# Building a small protein around a phenylalanine: a walk through single mutations

The feature to notice first on this target was a phenylalanine in a loop. The starting binder surrounded it with nonpolar side chains from both strands and its first helix, so it served as the landmark for everything else at the site. The target was a group-specific protein from Bacillaceae, and the sequence shown may be one domain of it. The binder was a minibinder of 64 residues.

Target sequence: MINPFGDMPFPCPILPSKSKRCSPVSPNKIGCKCDFKKSKLFCTSENGTLNIDVLPNVDFWQNVATLKVCQEDCSEVLHTVSGIISSAATSFGIPTLTTILLNNTFRIIDEFGREVCQHTFSFSQDVTAPANTTVAVDFPFCFQCCDRPRQCESNTTYRLQVSGESENLSLIRDTSWEAIVWENC

Starting binder sequence: SRKIYRLLVKRNGRLQRQRVKVPVDEDVSDEDAEREVERAGKRILTKIEGVTDVRVLDSEDDDN

Backbone model:
Amino acid sequence: MINPFGDMPFPCPILPSKSKRCSPVSPNKIGCKCDFKKSKLFCTSENGTLNIDVLPNVDFWQNVATLKVCQEDCSEVLHTVSGIISSAATSFGIPTLTTILLNNTFRIIDEFGREVCQHTFSFSQDVTAPANTTVAVDFPFCFQCCDRPRQCESNTTYRLQVSGESENLSLIRDTSWEAIVWENC
Amino acid sequence: SRKIYRLLVKRNGRLQRQRVKVPVDEDVSDEDAEREVERAGKRILTKIEGVTDVRVLDSEDDDN
């Protein structure tokens, strides 16, 4: 049994374009000239969780997700990313007011390390945790960015990465990532 | 009085931080208080999925 969806999105669409109908060119030459810009959708979702690691003395990027985009030459790509950062407030002894502070940067890079975009999220919320418990607080995030590759490539694998520190235990869950590709034909 | 402790938390094989404000008796030495905070941290935070170890990193006084 083959499972193609393990660590990548599904392959390129196999269905023909449903663009507005074009006039045929001639009976001797089968062709269709369309004035509409075609688009393709690629997406992935992560059902698991990713701990946001903290290393005191290094900057590093953690991989959150990978998205393979199948495209013809000279495409424009719009990325949309959403997800949840879940963070913990903990109290010992008595109920304690805790301020959750998050400062996390997301970036999208291509497979050659070229950075497409960065987006930083700063969240703050006061939470009173009951004595000797941990309470989770969810911070939804969403961002978009465009890519106009300088070189025309037929396939591009993008990586979504996160960096930054948290003063509270944090993880990322329910990441949704889609790319809309417009081919410049 | 209260102290602010920063804990190092091992979760799914990686390190994270957790900040906690802890009431501390003035009659308890800093070493004993830290030991008790570490024990409490291990007891409480290992209830979170994937947490396997907790250590105290440092502390500071909470003037609030």

Every statement about binding here rests on computed interface scores, not on experiments, and the structures were computed too.

The landmark was target Phe92. In the starting model it was touched by binder Leu7, Val20, Val22, Val37, Ala40 and Ile44. Around it lay three other kinds of surface. Target Thr90, Thr96 and Thr134 offered small side chains that are partly polar and partly nonpolar. Target Asp53, Glu165 and Glu167 carried negative charge, and the binder faced them with arginines. Target Leu169 gave a second greasy spot, covered by binder Val9 and Gln16.

Each step below made one mutation in the running best, meaning the best-ranked design up to that point. A mutation was carried forward only if it ranked better. Each heading gives enough to attempt a guess before reading on.

## Step 1: Val22Ser

Val22Ser was neither superior nor inferior by the score, so the starting design stayed the running best. Position 22 sat on the binder's second strand, where valine touched target Phe92. The smaller, polar serine made no steady contact with the target, and the salt bridge between binder Arg6 and target Glu167 also disappeared. Perhaps the other nonpolar side chains around Phe92 made up for the loss of this one.

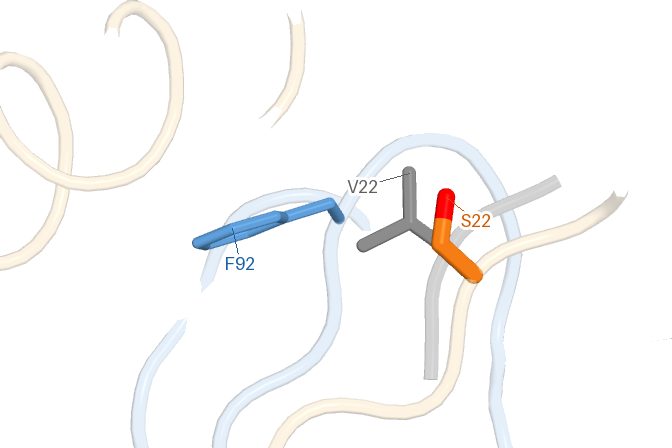
Close-up of Val22Ser near target Phe92, with the old side chain in gray, the new one in orange and the target's residue in blue. The close-ups each come from a single predicted structure, whose polar contacts are dashed; the discussion ignores those that don't recur across predictions.

## Step 2: Leu45Ala

Leu45Ala was disfavored by the calculation, and the running best did not change. Leu45, on the first helix, had rested against target Thr90. With alanine the model did not settle on a trustworthy placement, so there were no new contacts to compare. A likely reason is size: alanine keeps only a stub of leucine's nonpolar side chain, leaving less to cover the threonine.

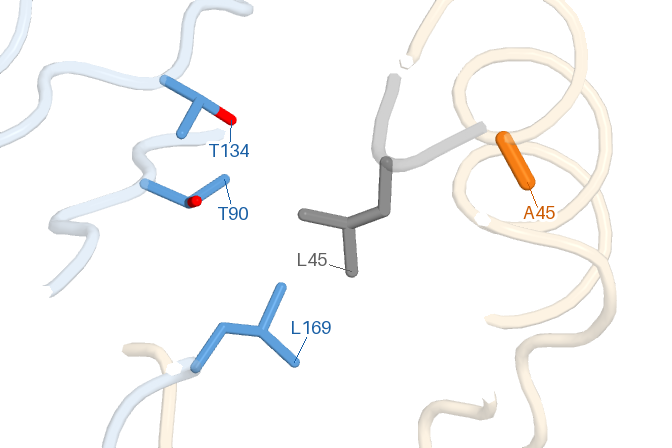
Close-up of Leu45Ala, laid onto the earlier design's pose, with target Thr90, Thr134 and Leu169.

## Step 3: Ile44His

Ile44His was expected to bind about as well as the running best, which was kept. Ile44, one position earlier on the same helix, touched target Phe92 and Asn132. Histidine kept both contacts and added a hydrogen bond to Asn132, while binder Arg17 gained contact with target Glu167. Histidine is both aromatic and polar, which may be why it could sit beside a phenylalanine and an asparagine at once. The extra hydrogen bond brought no predicted gain.

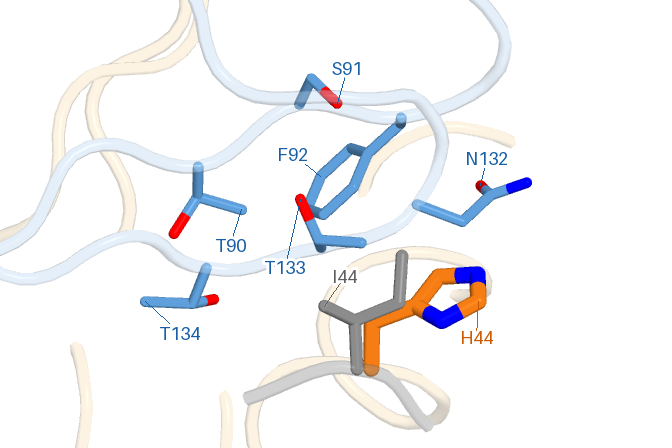
Close-up of Ile44His with target Thr90, Ser91, Phe92, Asn132, Thr133 and Thr134.

## Step 4: Arg14Tyr

By the score, Arg14Tyr made no real difference, and the running best stood. Arg14, on the second strand, both touched target Asp53 and formed a salt bridge with it. Tyrosine has no positive charge, so the salt bridge went, but its side chain still lay against Asp53. The bridge between binder Arg6 and target Glu167 was lost as well. The contact that tyrosine kept may have offset the missing charge.

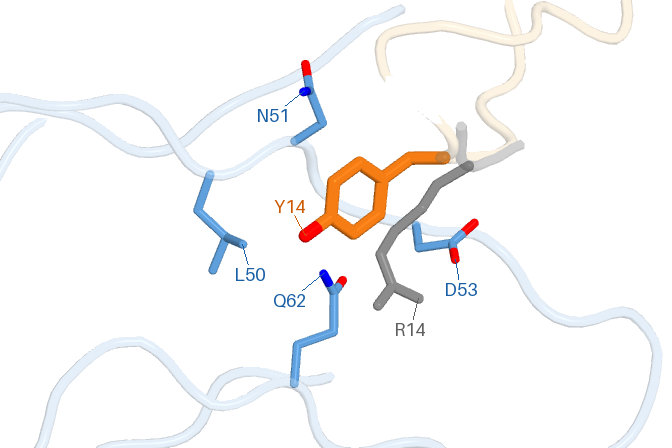
Close-up of Arg14Tyr with target Leu50, Asn51, Asp53 and Gln62.

## Step 5: Gly41Val

Gly41Val was expected to be a weaker binder, so it was not carried forward. Gly41 lay on the first helix, where it made only slight contact with target Phe92. The valine version gave no dependable pose, and its contacts could not be read. One inference is crowding: valine adds bulk at a place where glycine had none.

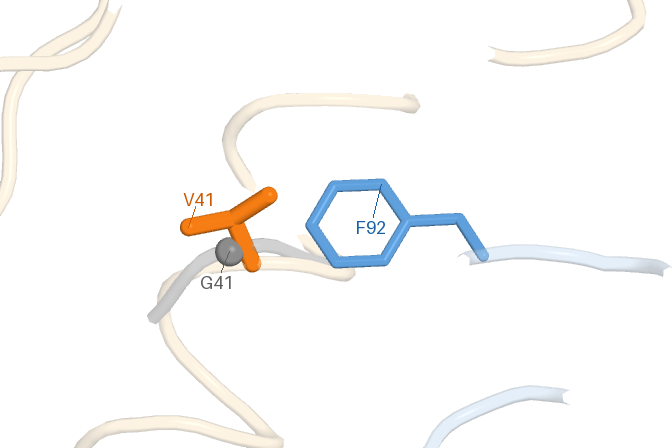
Close-up of Gly41Val, laid onto the earlier design's pose, with target Phe92.

## Step 6: Gly41Ile

Gly41Ile was inferior by the score, and the running best again remained. The starting point was the same glycine beside target Phe92, now replaced by a side chain larger still than valine. Here too the predicted placement was too uncertain to interpret. The result fits the crowding idea from the previous step, though no modelled contact confirmed it.

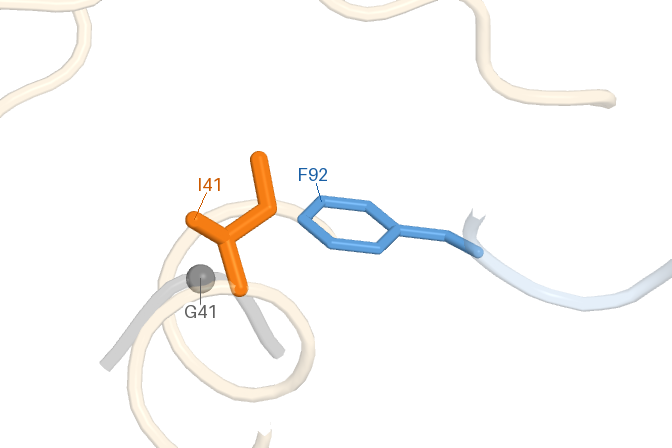
Close-up of Gly41Ile, laid onto the earlier design's pose, with target Phe92.

## Step 7: Arg17Asp

The calculation neither favored nor disfavored Arg17Asp, and the running best was unchanged. Arg17, on the second strand, had touched target Val54, formed a salt bridge with target Glu165, and paired backbone to backbone with target Leu169. Aspartate had no steady contact with the target. Other contacts went too: the Arg6 bridge to Glu167, Arg14 against Asp53, and the hydrogen bond from the Gln18 side chain to the backbone of Ala88. Swapping a positive charge for a negative one near a glutamate would normally look costly, and the contacts do not explain why the ranking held.

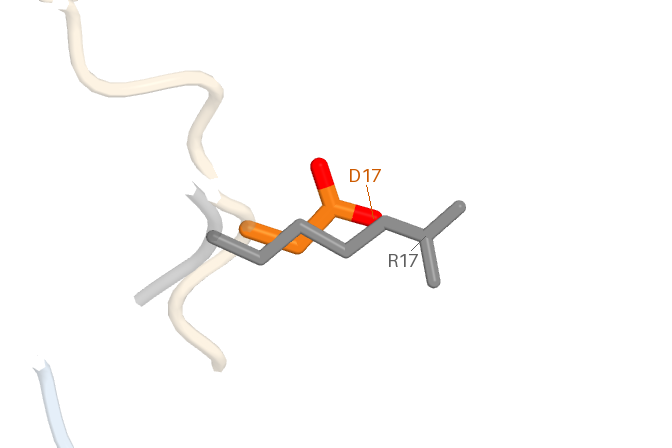
Close-up of Arg17Asp, with the old binder laid onto the new pose and no target residue close enough to be drawn.

## Step 8: Gln16Met

Gln16Met was superior by the score and became the new running best. Gln16, on the second strand, had touched target Asn51, Ile52 and Leu169, and its side chain had hydrogen-bonded to the backbone of Ile52 and Ser170. Methionine gave up those hydrogen bonds and kept contact with Asn51 and Leu169. The gain may reflect a better match between a flexible nonpolar side chain and the greasy surface of Leu169.

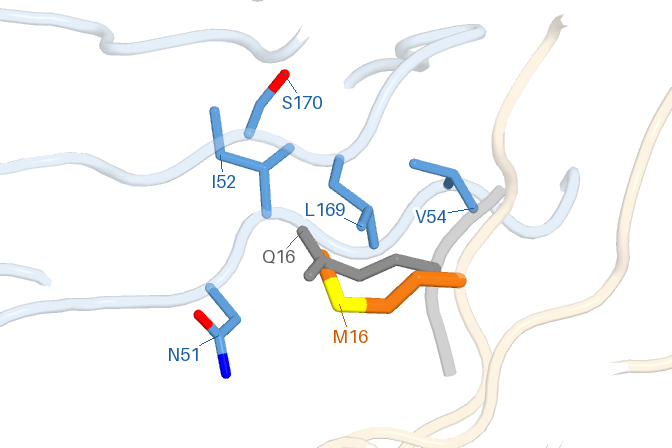
Close-up of Gln16Met with target Asn51, Ile52, Val54, Leu169 and Ser170.

## Step 9: Ile48His

Ile48His was strongly disfavored by the calculation, and the design with Met16 stayed the running best. Ile48 sat in the loop after the first helix, against target Thr134. With histidine, the prediction offered no pose firm enough to show what replaced that contact. Histidine is more polar than isoleucine, so a loss of nonpolar contact is a reasonable guess at the cause.

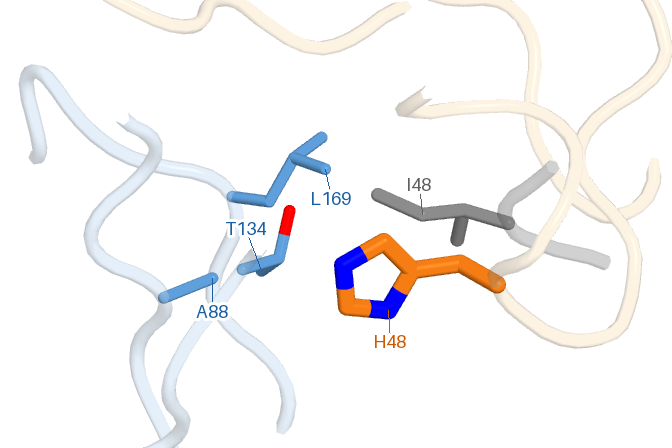
Close-up of Ile48His with target Ala88, Thr134 and Leu169.

## Step 10: Arg19Gly

Arg19Gly was expected to be a much weaker binder and was left behind. In the running best, the Arg19 side chain hydrogen-bonded to the backbone of target Thr99 and lay against target Glu167, while its backbone paired with that of Glu167. Glycine has no side chain to do the first two jobs and no positive charge to set beside the glutamate, which probably accounts for much of the drop. The model's placement was itself unreliable, so the fate of the backbone pairing is unknown.

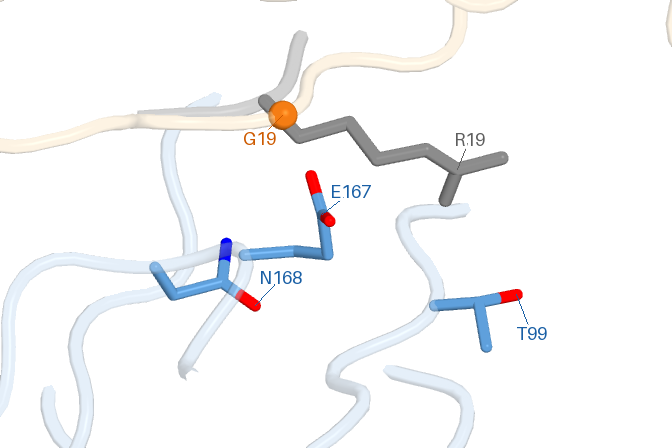
Close-up of Arg19Gly with target Thr99, Glu167 and Asn168.

## Step 11: Met16Glu

Met16Glu, a second change at position 16, was inferior by the score, so methionine was retained. Met16 had been in contact with target Asn51 and Leu169. The glutamate version yielded no pose that could be trusted. A negative charge is a poor partner for a leucine, and that mismatch may be what the ranking reflected.

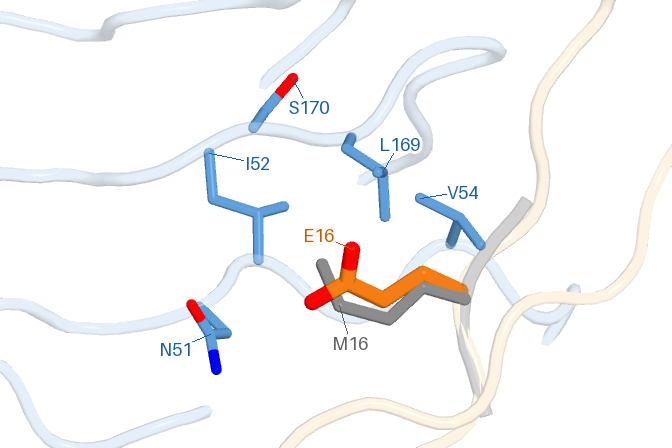
Close-up of Met16Glu, laid onto the earlier design's pose, with target Asn51, Ile52, Val54, Leu169 and Ser170.

## Step 12: Lys21Pro

Lys21Pro was favored by a wide margin in the calculation and became the new running best. Lys21, on the second strand, had touched target Thr96. Proline touched both Thr96 and Thr98. Elsewhere, the side chain of binder Arg2 gained a hydrogen bond to the backbone of target Leu97, and Arg11 and Asn12 gained a salt bridge and a hydrogen bond to target Asp53; Met16 lost its contact with Asn51. Proline is compact and uncharged, which may suit a surface of threonines better than lysine does. How much of the gain came from the distant contacts cannot be separated out.

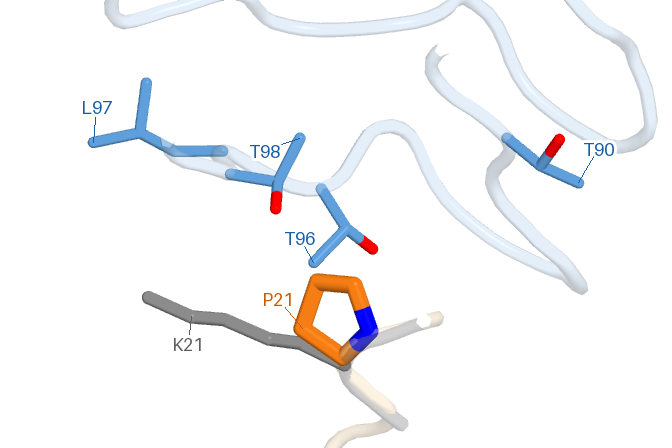
Close-up of Lys21Pro with target Thr90, Thr96, Leu97 and Thr98.

## Step 13: Leu45Val

Leu45Val was far inferior by the score, and the design with Met16 and Pro21 remained the running best. The contact at stake was again Leu45 against target Thr90. Valine is nonpolar like leucine but shorter, and the model again failed to commit to a clear pose. Together with the alanine result, this suggests that the reach of leucine mattered here, not just its greasy character.

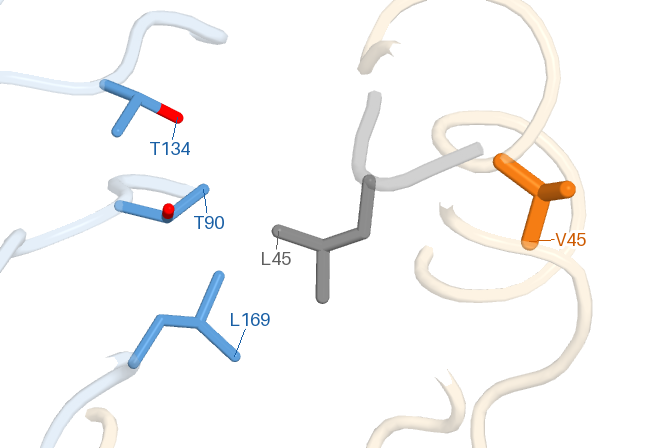
Close-up of Leu45Val with target Thr90, Thr134 and Leu169.

## Step 14: Val9Ala

Val9Ala was expected to be a far weaker binder, and it was not kept. Val9, on the first strand, had rested against target Leu169; alanine made no steady contact with the target. Arg11 and Asn12 lost their links to target Asp53 and Arg14 left target Leu55, while Arg11 gained contact with Asn51 and Arg17 with Val54. The simplest inference is that alanine was too small to cover Leu169, though the other losses may have contributed.

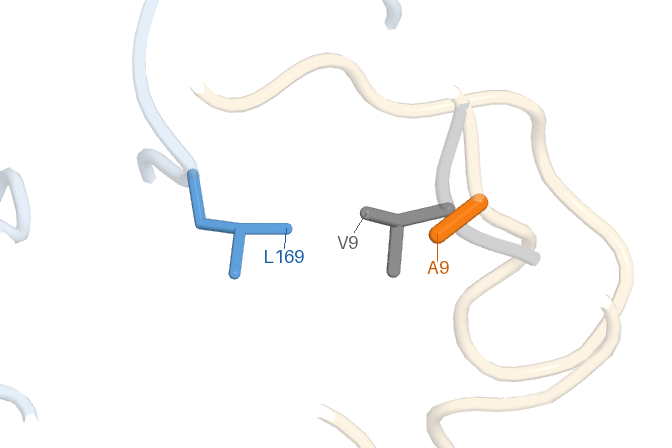
Close-up of Val9Ala with target Leu169.

## Step 15: Arg11Lys

The calculation favored Arg11Lys, which became the new running best. Arg11, on the first strand, had formed a salt bridge with target Asp53. Lysine kept that bridge and also lay against the same aspartate. Both side chains are positively charged, so the charge match was preserved; the added contact is the only visible difference, and it explains the gain only in part.

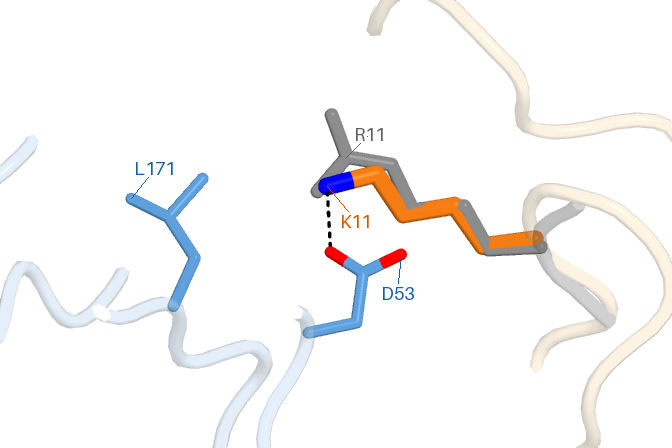
Close-up of Arg11Lys with target Asp53 and Leu171.

## Step 16: Gln18Tyr

Gln18Tyr was far inferior by the score, leaving the running best as it was. The Gln18 side chain, on the second strand, hydrogen-bonded to the backbone of target Ala88 and Leu169 and to the Asn168 side chain. Tyrosine kept the link to Ala88, gained hydrogen bonds to Thr90, and touched more residues, but it lost the bonds to Leu169 and Asn168. Nearby, Arg17 lost its backbone pairing with Leu169, Leu7 left Phe92 and Val20 left Thr90, though Val22 gained contact with Phe92. Tyrosine's bulk may have disturbed these neighbors, at a cost its new contacts did not repay.

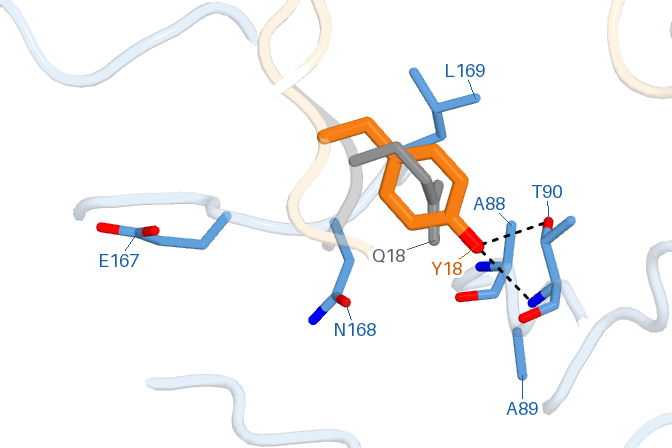
Close-up of Gln18Tyr with target Ala88, Ala89, Thr90, Glu167, Asn168 and Leu169.

## Step 17: Gln18Ile

Gln18Ile was expected to be a much weaker binder and was not adopted. Isoleucine touched target Glu167, Asn168 and Leu169 but, being nonpolar, could make none of glutamine's side-chain hydrogen bonds. Arg17 again lost its backbone pairing with Leu169, along with its contact with Pro56, and Val20 again lost Thr90; Arg19 gained a salt bridge with Glu167. Those missing hydrogen bonds are the likeliest reason for the drop.

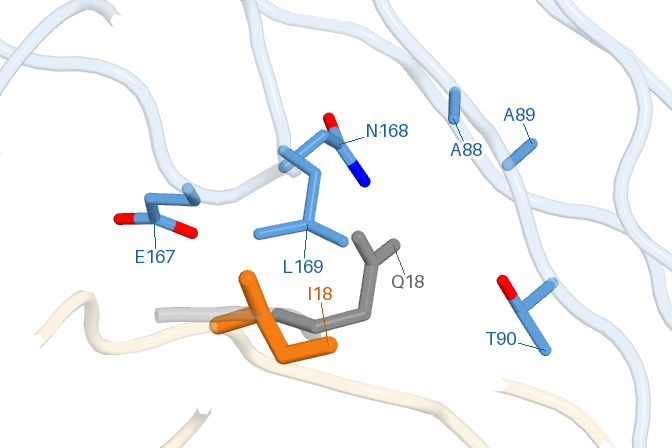
Close-up of Gln18Ile with target Ala88, Ala89, Thr90, Glu167, Asn168 and Leu169.

## The overall best design

The overall best was the design from step 15, carrying Gln16Met, Lys21Pro and Arg11Lys. It ranked far better than the starting design, and its interface was predicted with confidence.

Final binder sequence: SRKIYRLLVKKNGRLMRQRVPVPVDEDVSDEDAEREVERAGKRILTKIEGVTDVRVLDSEDDDN

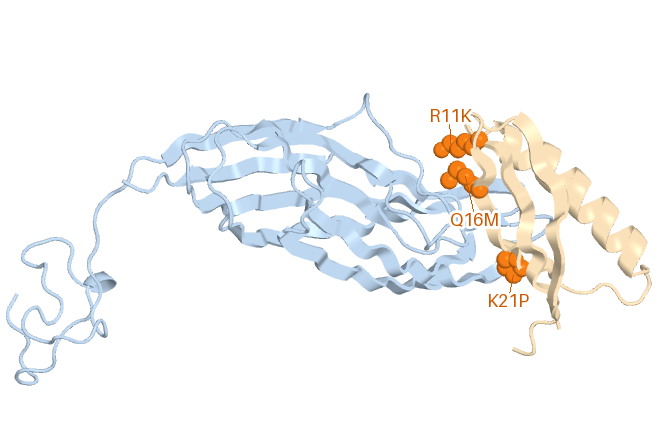
The whole final complex, with the target in pale blue, the binder in pale orange, and the side chains that differ from the start as orange spheres.

## What this target wants from a binder

The predictions favored a nonpolar cover over target Phe92, supplied in the final model by Leu7, Val20, Val37, Ala40 and Ile44. That cover had some slack: serine at position 22 and histidine at position 44 changed little. Position 41 was different, since both larger side chains tried in place of glycine ranked worse.

Beside Phe92, position 45 called for leucine over the shorter alanine and valine. Position 48 did better with isoleucine than with histidine, the only alternative tried. Over target Leu169, valine was preferred to alanine at position 9, and methionine to either glutamine or glutamate at position 16.

Polar groups were favored where they had definite partners. Position 18 needed a side chain like glutamine's, able to hydrogen-bond to the backbone of Ala88 and Leu169 and to Asn168; neither an aromatic nor a nonpolar substitute served. Position 11 favored a positive charge facing Asp53, with lysine ahead of arginine. Position 19 favored arginine beside Glu167, though only glycine was tested against it.

Not every charge mattered equally. Tyrosine at position 14 and aspartate at position 17 left the ranking about where it was, even though salt bridges were lost. Against the threonines at 96 and 98, compact proline at position 21 ranked far ahead of lysine, although contacts elsewhere changed too.

For a new binder to this site, the predictions favor keeping nonpolar side chains long enough to reach Thr90 and Leu169, leaving position 41 small, and preserving the hydrogen bonds of Gln18. They advise against trimming those nonpolar contacts, placing a negative charge at position 16, or trading Gln18 for sheer bulk.